Substitutions in an antibody Fv directed at KhpA

The target was the RNA-binding protein KhpA from the Terrabacteria group.

Target sequence: MAINYDVLIKNMVTPLVLHPEDVLVKTLADDGNELAIQVLVHEDDLGRVIGKGGKIASAIRTIVYAGASKEGKHVRIDIDAF

Starting Fv, with heavy and light chains each numbered sequentially: VH: EVKLVESGGGLGQPGGSLRLSCATSGFTYGVFEDNWARQPPGKALEWLGFILEVWGIETTEYSASVKGRFTISRDNSQGILYLQMNTLRAEDSATYYCARDWFDDYSYWGQGTSVTVSS VL: DVLMTQTPLSLPVSLGDQASISCRFSQSLPYKYPPIFLEWYLQKSGQSPKLLIYKMSSRASGVPDRFSGSGSGTDFTLKISRVEAEDLGVYYCFQSPQSRFTFGGGTKLEIK

In silico complex, binder last:
């Protein structure tokens, strides 16, 4: 079964933020082997999703990269604010 | 009202061990990054390490001064943070503080517990 | 490793003076974009540290607006517009640009 990365990432991020209605996860590029995914959040929530020392963003990437590796894919995740 | 209370300080022997506890209370659900820091008498604060657990991933990091000798752990069911201090040295004598970051915009500190390692 | 220097070590003032404390890094913080995770703490004699400023410029709850934080690149500043007796103590900057965190060496704010 293929992983839906947009849903996975949205489910991870939504509980962390003050403005869950503003969480947007979109795939910008998919060439079969590489995925580029953008995560957008409210500006007040960017610090919550990145975490001090980048620790929260790193945890998100660890989980997503593990799933992507099982499908033979490389994923890049960019986290930004609107 | 949120609160952190350190305990377990006291006198240690060089080469010995001590375990410090930090009881947390009053926190609701959230993402917690828990830190230990210390302050030798008359000296500056020194960060020692943190523990973070989210989505089943535990992340720890330690300062170079204690890596390999100290271990941070957390019992989420009891709300207790631990610092296991092994291979004690005289320079480990300090007041030890636990601190909790609640998400990225709050930092709460305990009152400290004193550790003295005899030379 | 990023070297952090806090100046001055001691800052004698009269009540009502403006005070300025500097925290400088050997290289820019590595985050691609805001927020900048830099904090300022005050430790009064016999007490634990208390957070004043987080994310470089946001005041913690209950902190008066005479405290302000600013900076960019390698240079960050805490300002106190009019020093009051309750402001005396040791100030620390604290940063988390990478996996390891660091306190500055401290600045003692004291009466002349």
């Amino acid at each position: 079964m293929a992983i839906n990365y947009d849903v996975l990432i949205k489910n991870m991020v939504t509980p962390l933020v003050l403005h869950p209605e503003d969480v947007l996860v979109k795939t910008l590029a998919d060439d079969g082997n590489e995925l580029a995914i953008q995560v957008l959040v409210h500006e007040d929530d960017l610090g919550r999703v990145i975490g001090k020392g980048g620790k929260i963003a790193s945890a998100i990437r660890t989980i997503v990269y593990a799933g992507a590796s099982k499908e033979g894919k490389h994923v890049r995740i960019d986290i930004d604010a609107f | 009202e949120v609160k952190l209370v350190e305990s377990g300080g006291g006198l240690g022997q060089p080469g010995g061990s001590l375990r410090l506890s930090c009881a947390t209370s009053g926190f609701t659900y959230g993402v917690f990054e828990d830190n230990w820091a210390r302050q030798p008498p008359g000296k500056a604060l020194e960060w020692l390490g943190f523990i973070l657990e989210v989505w089943g991933i535990e992340t720890t990091e330690y300062s170079a001064s204690v890596k390999g000798r100290f271990t941070i752990s957390r019992d989420n069911s009891q709300g207790i943070l631990y610092l296991q201090m092994n291979t004690l040295r005289a320079e480990d004598s300090a007041t030890y503080y636990c601190a909790r970051d609640w998400f990225d915009d709050y930092s709460y500190w305990g009152q400290g517990t004193s550790v003295t390692v005899s030379s | 490793d990023v070297l952090m220097t806090q100046t001055p070590l001691s800052l004698p003032v009269s009540l009502g003076d403006q005070a300025s404390i500097s925290c400088r890094f050997s290289q820019s913080l590595p985050y691609k974009y805001p927020p900048i995770f830099l904090e300022w703490y005050l430790q009064k004699s016999g007490q634990s540290p208390k957070l004043l400023i987080y994310k470089m410029s946001s005041r913690a709850s209950g902190v008066p607006d005479r405290f302000s934080g600013s900076g960019s690149g390698t240079d960050f500043t805490l300002k106190i517009s009019r020093v009051e007796a309750e402001d005396l103590g040791v100030y620390y900057c604290f940063q988390s640009p990478q996996s390891r965190f660091t306190f500055g060496g401290g600045t003692k704010l004291e009466i002349k």

All structures and binding outcomes described here were predicted by computation, not measured.

1. The first candidate was heavy Phe50Glu/Asp101Phe. Phe50 in CDR-H2 had rested against target Lys55, and Asp101 in CDR-H3 had formed a salt bridge with target Lys52. The predicted outcome for target engagement was a loss relative to the starting design. Glu50 paired with Lys55, but Phe101 could only pack against Lys52, and heavy Asp104 lost its hold on target Arg48. The new salt bridge probably did not repay these losses.

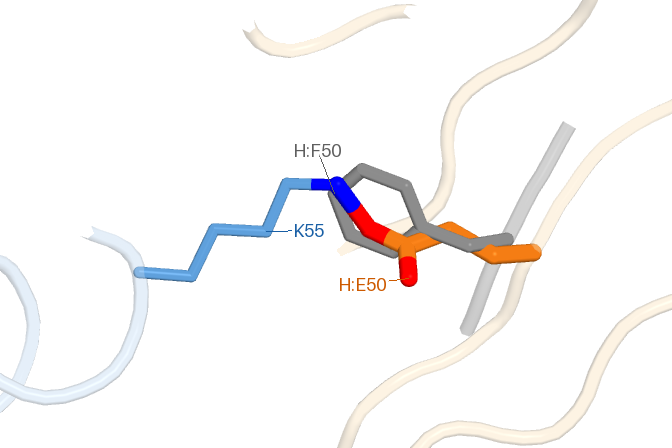
Heavy Phe50Glu beside target Lys55, with the old side chain gray, the new one orange and target residues blue. These views use one predicted model apiece and draw its polar contacts as dashes; the discussion ignores those that don't recur across predictions.

2. Heavy Trp55Ile/light Phe37Leu replaced two aromatic residues. Trp55 in CDR-H2 had covered target Met12, Leu16, Ile56, Ala59, Ile60 and Ile63, and Phe37 in CDR-L1 had lain along target Gly47, Ile50, Gly51 and Lys52. The variant looked like a far worse binder than the starting design in the predictions. No reliable pose emerged. Smaller aliphatic side chains presumably could not cover these broad surfaces, although neither substitution was tested alone.

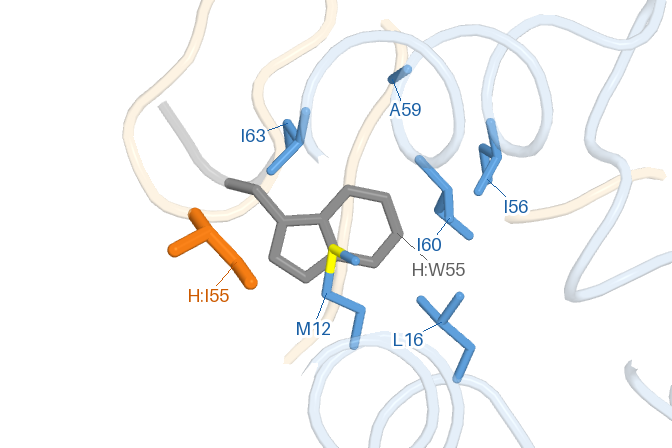
Heavy Trp55Ile with target Met12, Leu16, Ile56, Ala59, Ile60 and Ile63.

3. In heavy Val31Ile/Leu52Tyr, the original CDR-H1 valine had grazed target Leu16 and Ile56, while the CDR-H2 leucine had packed against target Lys55 and Ile56. Modelled binding fell relative to the starting design. Ile31 reached Leu16, and Tyr52 hydrogen-bonded to the Lys55 backbone but no longer packed on Ile56. Trading a nonpolar contact for a polar one may have been unfavorable here.

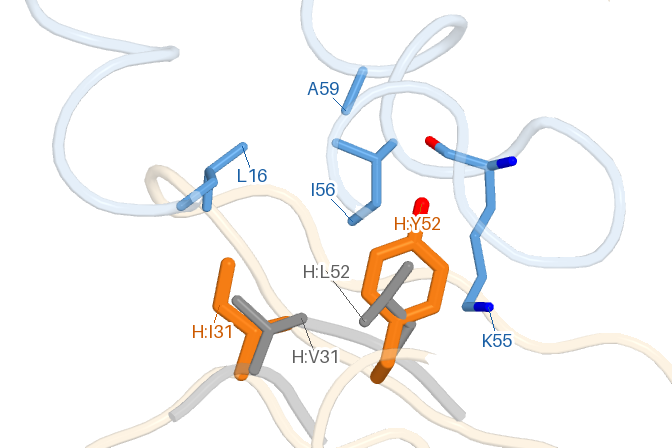
Heavy Leu52Tyr/Val31Ile with target Leu16, Lys55, Ile56 and Ala59.

4. Heavy Leu52Phe/Val54Ile altered the same leucine, on target Lys55 and Ile56, and a nearby valine that had brushed target Ile56 and Ala59. The pair was predicted to boost binding, and this candidate became the current lead. Phe52 kept both of the leucine's partners, while Ile54 lightly touched target Leu16 and Ala59. Added nonpolar bulk may have helped, but the contacts did not clearly explain the gain: heavy Trp55 lost target Ile56, and heavy Asp104 loosened from target Arg48.

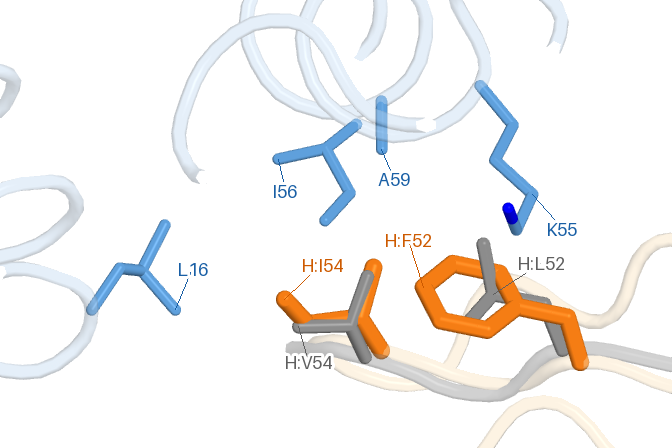
Heavy Leu52Phe/Val54Ile with target Leu16, Lys55, Ile56 and Ala59.

5. Heavy Phe50Trp/Phe103Tyr changed one ring that had contacted target Lys55 and another, in CDR-H3, that had contacted target Leu16 and Arg48. Calculations indicated that the pair was roughly neutral toward complex formation, and the current lead was retained. Trp50 stayed on Lys55, and Tyr103 kept only Arg48. The larger rings found no new partners, and the Leu16 contact seemed dispensable.

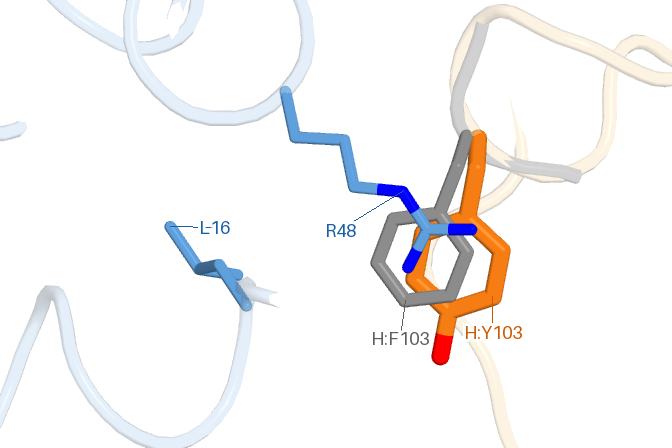
Heavy Phe103Tyr with target Leu16 and Arg48.

6. The next candidate was heavy Asp104Ser/light Ile36Leu. Asp104 now only skimmed target Gly47 and Arg48, and Ile36 in CDR-L1 had no stable target contact. The computed outcome was an improvement, and both substitutions entered the current lead. Leu36 settled against target Leu46 and Gly47, taking over from light Pro35, while Ser104 lay loosely near target Gly47, Gly51 and Lys52. Leucine may have fitted this helical surface better, or removing a poorly paired charge may have helped.

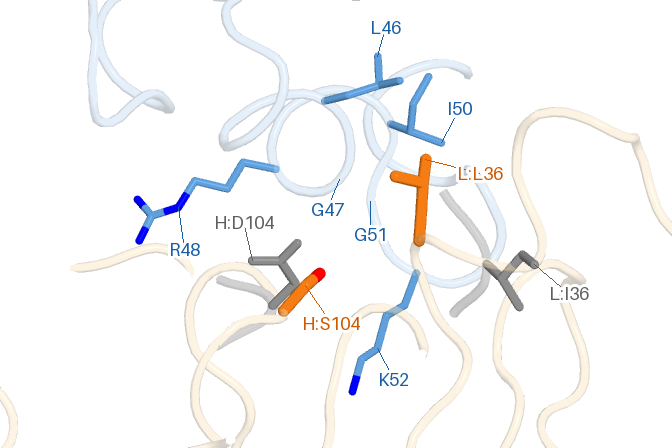
Heavy Asp104Ser/light Ile36Leu with target Leu46, Gly47, Arg48, Ile50, Gly51 and Lys52.

7. Heavy Phe103Tyr/light Tyr33Phe added a hydroxyl to the ring on target Leu16 and Arg48 and removed one from the CDR-L1 ring on target Ile50. As modelled, the variant looked neither better nor worse as a binder than the current lead, and it was not adopted. Tyr103 again kept only Arg48, Phe33 left the target, and heavy Asp101 gained packing against target Lys52. The lost contacts were probably peripheral.

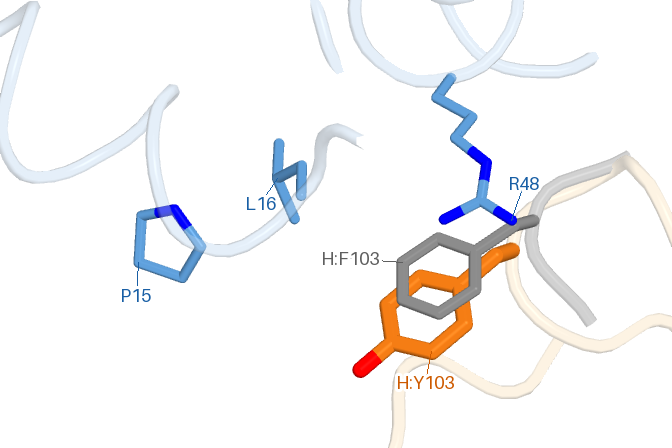
Heavy Phe103Tyr with target Pro15, Leu16 and Arg48.

8. Heavy Ile54Leu/Phe103Trp was combined with light Phe37Gly/Pro97Val. Ile54 had grazed target Leu16 and Ala59, and Phe103 had packed on target Leu16 and Arg48. Phe37 had spanned target Gly47, Ile50, Gly51 and Lys52, and Pro97 in CDR-L3 had brushed target Gly53. The result for predicted binding was a loss relative to the current lead. Leu54 reached target Ile56, Trp103 kept only Arg48, and Val97 remained marginal. Gly37 made no lasting contact, making removal of its ring the likeliest cause.

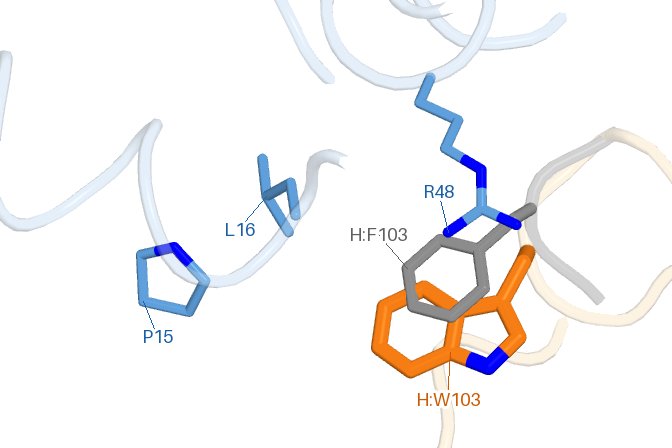
Heavy Phe103Trp with target Pro15, Leu16 and Arg48.

9. Heavy Val31Thr/Ile57Leu/Asp105Thr was combined with light Gln98Tyr. Ile57 in CDR-H2 had packed on target Ala59, Thr62 and Ile63, and Asp105 had formed a salt bridge with target Arg48. Val31 and Gln98 had lightly touched target Leu16 and Gly53, respectively. The set appeared neutral for computed binding and was not carried forward. Leu57 preserved the isoleucine's contacts, Thr31 lost touch, and Tyr98 remained marginal. The salt bridge disappeared, as did a hydrogen bond from light Lys55 to the target Asp44 backbone, suggesting that neither was essential.

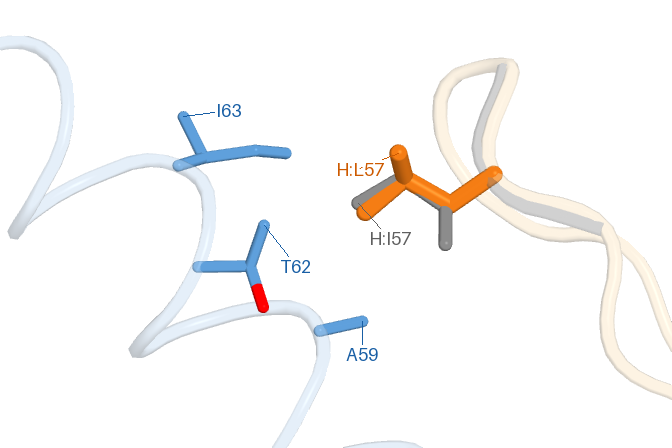
Heavy Ile57Leu with target Ala59, Thr62 and Ile63.

10. In heavy Phe103Leu/light Glu39Arg, the phenylalanine had contacted target Leu16 and Arg48, and the CDR-L1 glutamate had paired with target Lys52. Calculations indicated that the substitutions disfavored complex formation relative to the current lead. Leu103 retained both contacts, whereas Arg39 placed a positive charge beside Lys52. Repulsion was the probable cause, even though heavy Glu33 gained a salt bridge to that lysine.

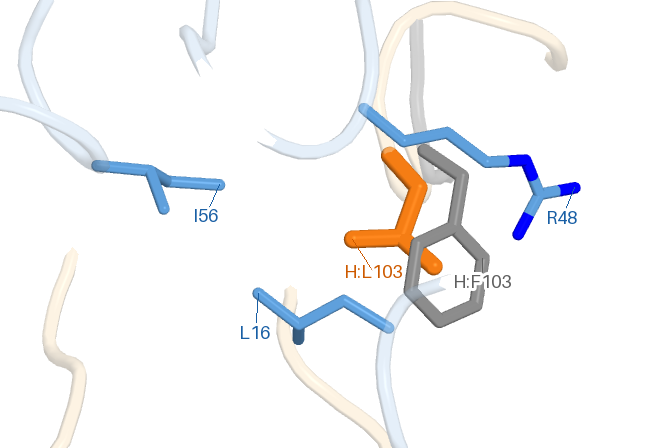
Heavy Phe103Leu with target Leu16, Arg48 and Ile56.

11. Heavy Ile54Leu/Phe103Tyr was joined by light Leu36Ala/Ser96Met. Ile54 had lain near target Leu16 and Ala59, Phe103 on target Leu16 and Arg48, and Leu36 on target Leu46 and Gly47. Ser96 in CDR-L3 had packed against target Lys52 and shared a backbone hydrogen bond with target Gly53. The predicted outcome was a large loss against the current lead. Leu54 packed on Ala59, but Tyr103 and heavy Trp55 both lost Leu16. Ala36 fell short of the target, and Met96 touched Gly53 without the hydrogen bond. Since Tyr103 had been tolerated earlier, the light-chain substitutions were the stronger suspects.

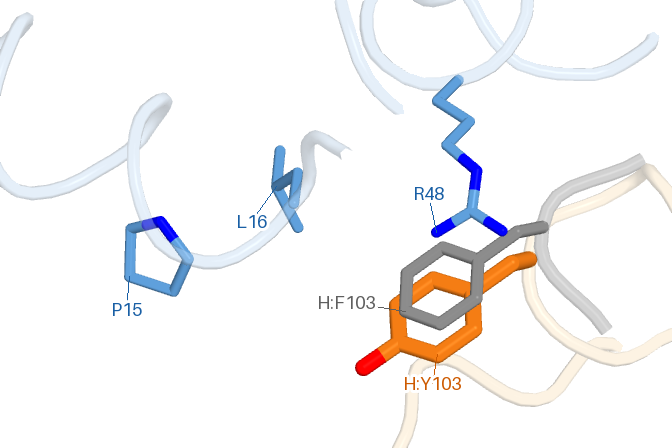
Heavy Phe103Tyr with target Pro15, Leu16 and Arg48.

12. Light Lys55Pro/Phe101Val replaced a CDR-L2 lysine hydrogen-bonded to the target Asp44 backbone and a CDR-L3 ring lying against target Lys52. The modelled variant looked like a worse binder than the current lead. Neither new residue held a steady contact, and light Leu36 lost target Gly47. Because candidate 9 had tolerated losing the hydrogen bond, the missing ring or a proline-induced change in the loop seemed the likelier cause.

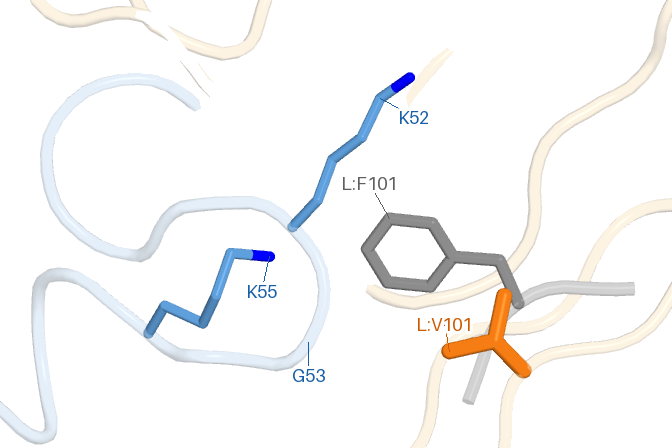
Light Phe101Val with target Lys52, Gly53 and Lys55.

13. Heavy Phe103Met/light Ser96Thr revisited the ring on target Leu16 and Arg48 and the serine on target Lys52 and Gly53. Predicted binding was at parity with the current lead, which was kept. Both new residues reproduced the earlier contacts, including the backbone hydrogen bond to Gly53. Heavy position 103 apparently did not need a ring, and threonine seemed small enough for light position 96.

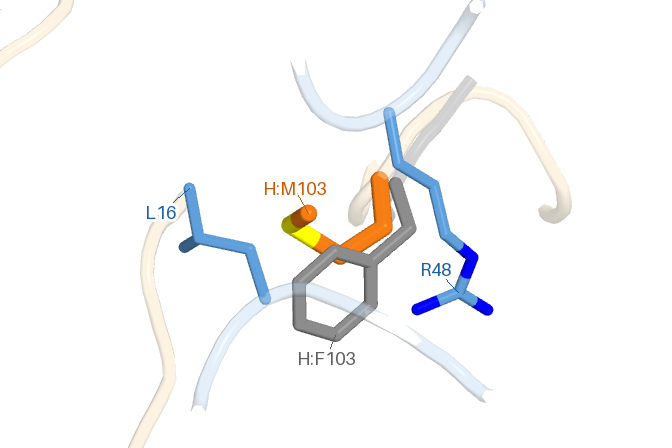
Heavy Phe103Met with target Leu16 and Arg48.

14. Heavy Phe103Leu was combined with light Ser96Gly/Pro97Ala/Ser99Lys. Phe103 had contacted target Leu16 and Arg48, Ser96 had engaged target Lys52 and Gly53, and Pro97 and Ser99 had only brushed Gly53. The set was predicted to boost binding and became the current lead. Leu103 kept both partners, Gly96 retained the backbone hydrogen bond but not the Lys52 packing, and Ala97 and Lys99 remained marginal. No new contact explained the gain, although a more flexible CDR-L3 may have fitted the target loop better. The result also supported Glu39Arg as the liability in candidate 10.

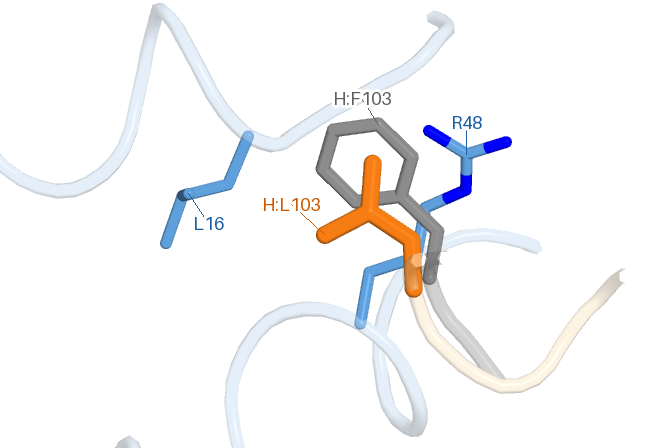
Heavy Phe103Leu with target Leu16 and Arg48.

15. Heavy Glu33Gln/Asp101His/Ser104Asn was combined with light Phe101Leu. Glu33 in CDR-H1 and Asp101 had formed salt bridges with target Lys55 and Lys52, respectively. Ser104 had skimmed target Gly47 and Lys52, and Phe101 had packed against Lys52. Calculations indicated that the set strongly disfavored complex formation relative to the current lead. The complex could not be modelled with confidence. Withdrawing acidic partners from both lysines, along with a supporting ring, was a plausible cause.

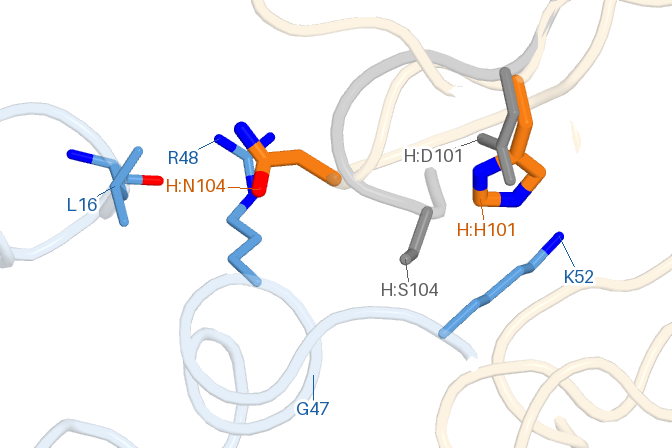
Heavy Ser104Asn/Asp101His, laid onto the earlier design's pose, with target Leu16, Gly47, Arg48 and Lys52.

16. Heavy Glu33Asp/Phe52Ile/Leu103Ile was combined with light Phe37Asn. Glu33 had paired with target Lys55, Phe52 had packed on target Lys55 and Ile56, and Leu103 on target Leu16 and Arg48. Phe37 had covered target Gly47, Ile50, Gly51 and Lys52. The computed outcome for engagement was a large loss against the current lead. The pose shifted: Asp33 kept its salt bridge, but both isoleucines made only glancing contact, and Asn37 lay on target Gly53. Heavy Ile57 left target Ala59 and Thr62, and heavy Asp105 left Arg48. New contacts elsewhere apparently could not replace the lost nonpolar packing.

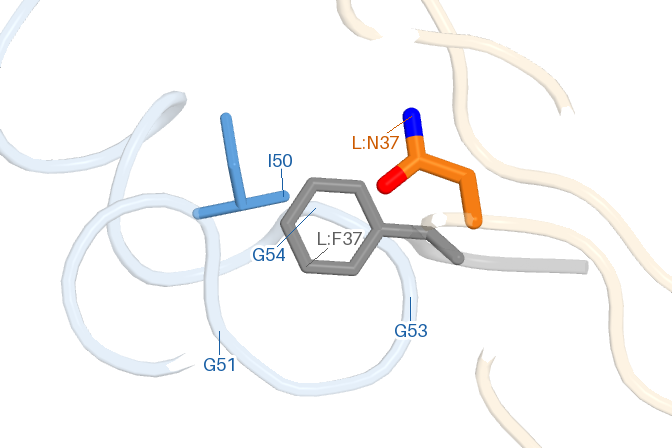
Light Phe37Asn, with the old binder laid onto the new pose, beside target Ile50, Gly51, Gly53 and Gly54.

17. Light Phe37Gln/Phe101Thr replaced two rings flanking target Lys52, the first of which had also covered target Gly47, Ile50 and Gly51. The variant was predicted to be a far worse binder than the current lead. Gln37 kept only Lys52, Thr101 had no stable contact, and light Leu36 lost Gly47. Polar side chains were probably poor substitutes for flat rings against exposed glycine backbone and the lysine's aliphatic stem.

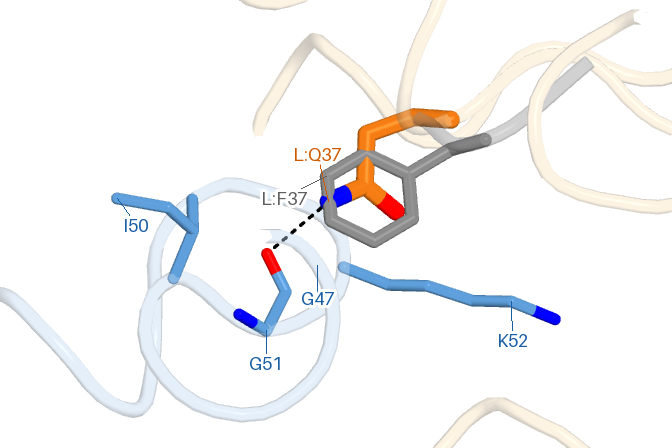
Light Phe37Gln with target Gly47, Ile50, Gly51 and Lys52.

18. In heavy Asp101Arg/Ser104Lys, the aspartate had formed a salt bridge with target Lys52, and the serine had grazed target Gly47 and Lys52. The result for predicted binding was a large loss relative to the current lead. No dependable pose was obtained. Long cationic side chains would be expected to repel Lys52 and crowd its surroundings.

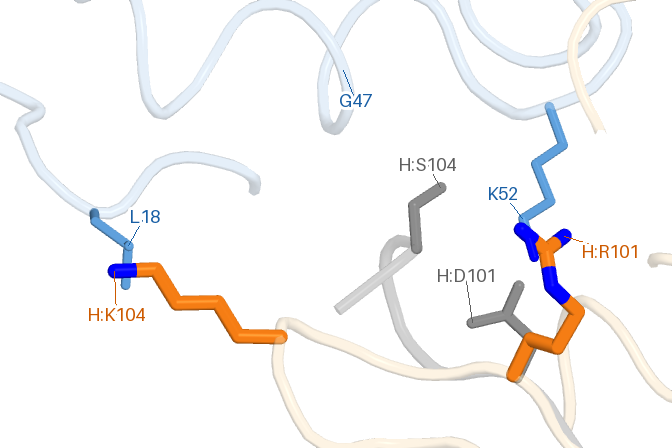
Heavy Ser104Lys/Asp101Arg, laid onto the earlier design's pose, with target Leu18, Gly47 and Lys52.

The best design overall was candidate 14, which carried heavy Leu52Phe/Val54Ile/Phe103Leu/Asp104Ser and light Ile36Leu/Ser96Gly/Pro97Ala/Ser99Lys. Its interface was modelled with confidence, and it was predicted to bind far better than the starting design.

Final sequence: VH: EVKLVESGGGLGQPGGSLRLSCATSGFTYGVFEDNWARQPPGKALEWLGFIFEIWGIETTEYSASVKGRFTISRDNSQGILYLQMNTLRAEDSATYYCARDWLSDYSYWGQGTSVTVSS VL: DVLMTQTPLSLPVSLGDQASISCRFSQSLPYKYPPLFLEWYLQKSGQSPKLLIYKMSSRASGVPDRFSGSGSGTDFTLKISRVEAEDLGVYYCFQGAQKRFTFGGGTKLEIK

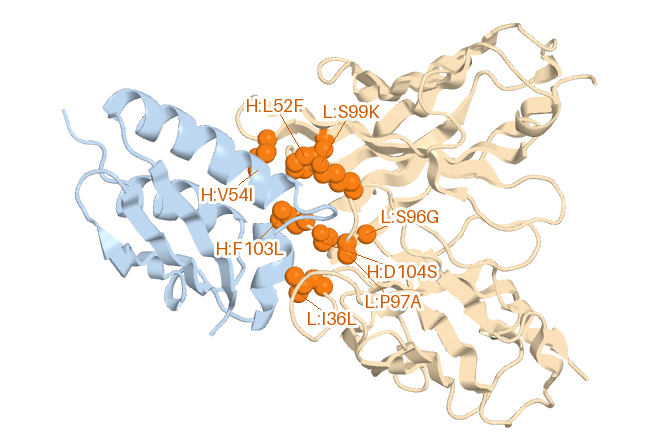
The whole final complex, with the target pale blue, the binder pale orange and side chains that differ from the start as orange spheres.

Although substitutions were always tested in groups, the predictions consistently favored surrounding target Lys52 with acids (heavy Asp101 and light Glu39) and aromatic rings (light Phe37, Phe94 and Phe101). Target Lys55 was similarly served by heavy Glu33, with heavy Phe50 and Phe52 alongside. The nonpolar helical face from target Met12 and Leu16 to Ile63 suited a large ring at heavy 55 and an aliphatic residue at heavy 57.

The models also favored leucine at light 36 against target Leu46 and Gly47, and a small residue at light 96 that preserved the backbone hydrogen bond to target Gly53. Heavy 103 was permissive, accepting leucine, methionine, phenylalanine or tyrosine. The predictions argued against placing positive charge near target Lys52, removing its acidic partners, or exchanging the rings at heavy 55, light 37 and light 101 for smaller or polar side chains.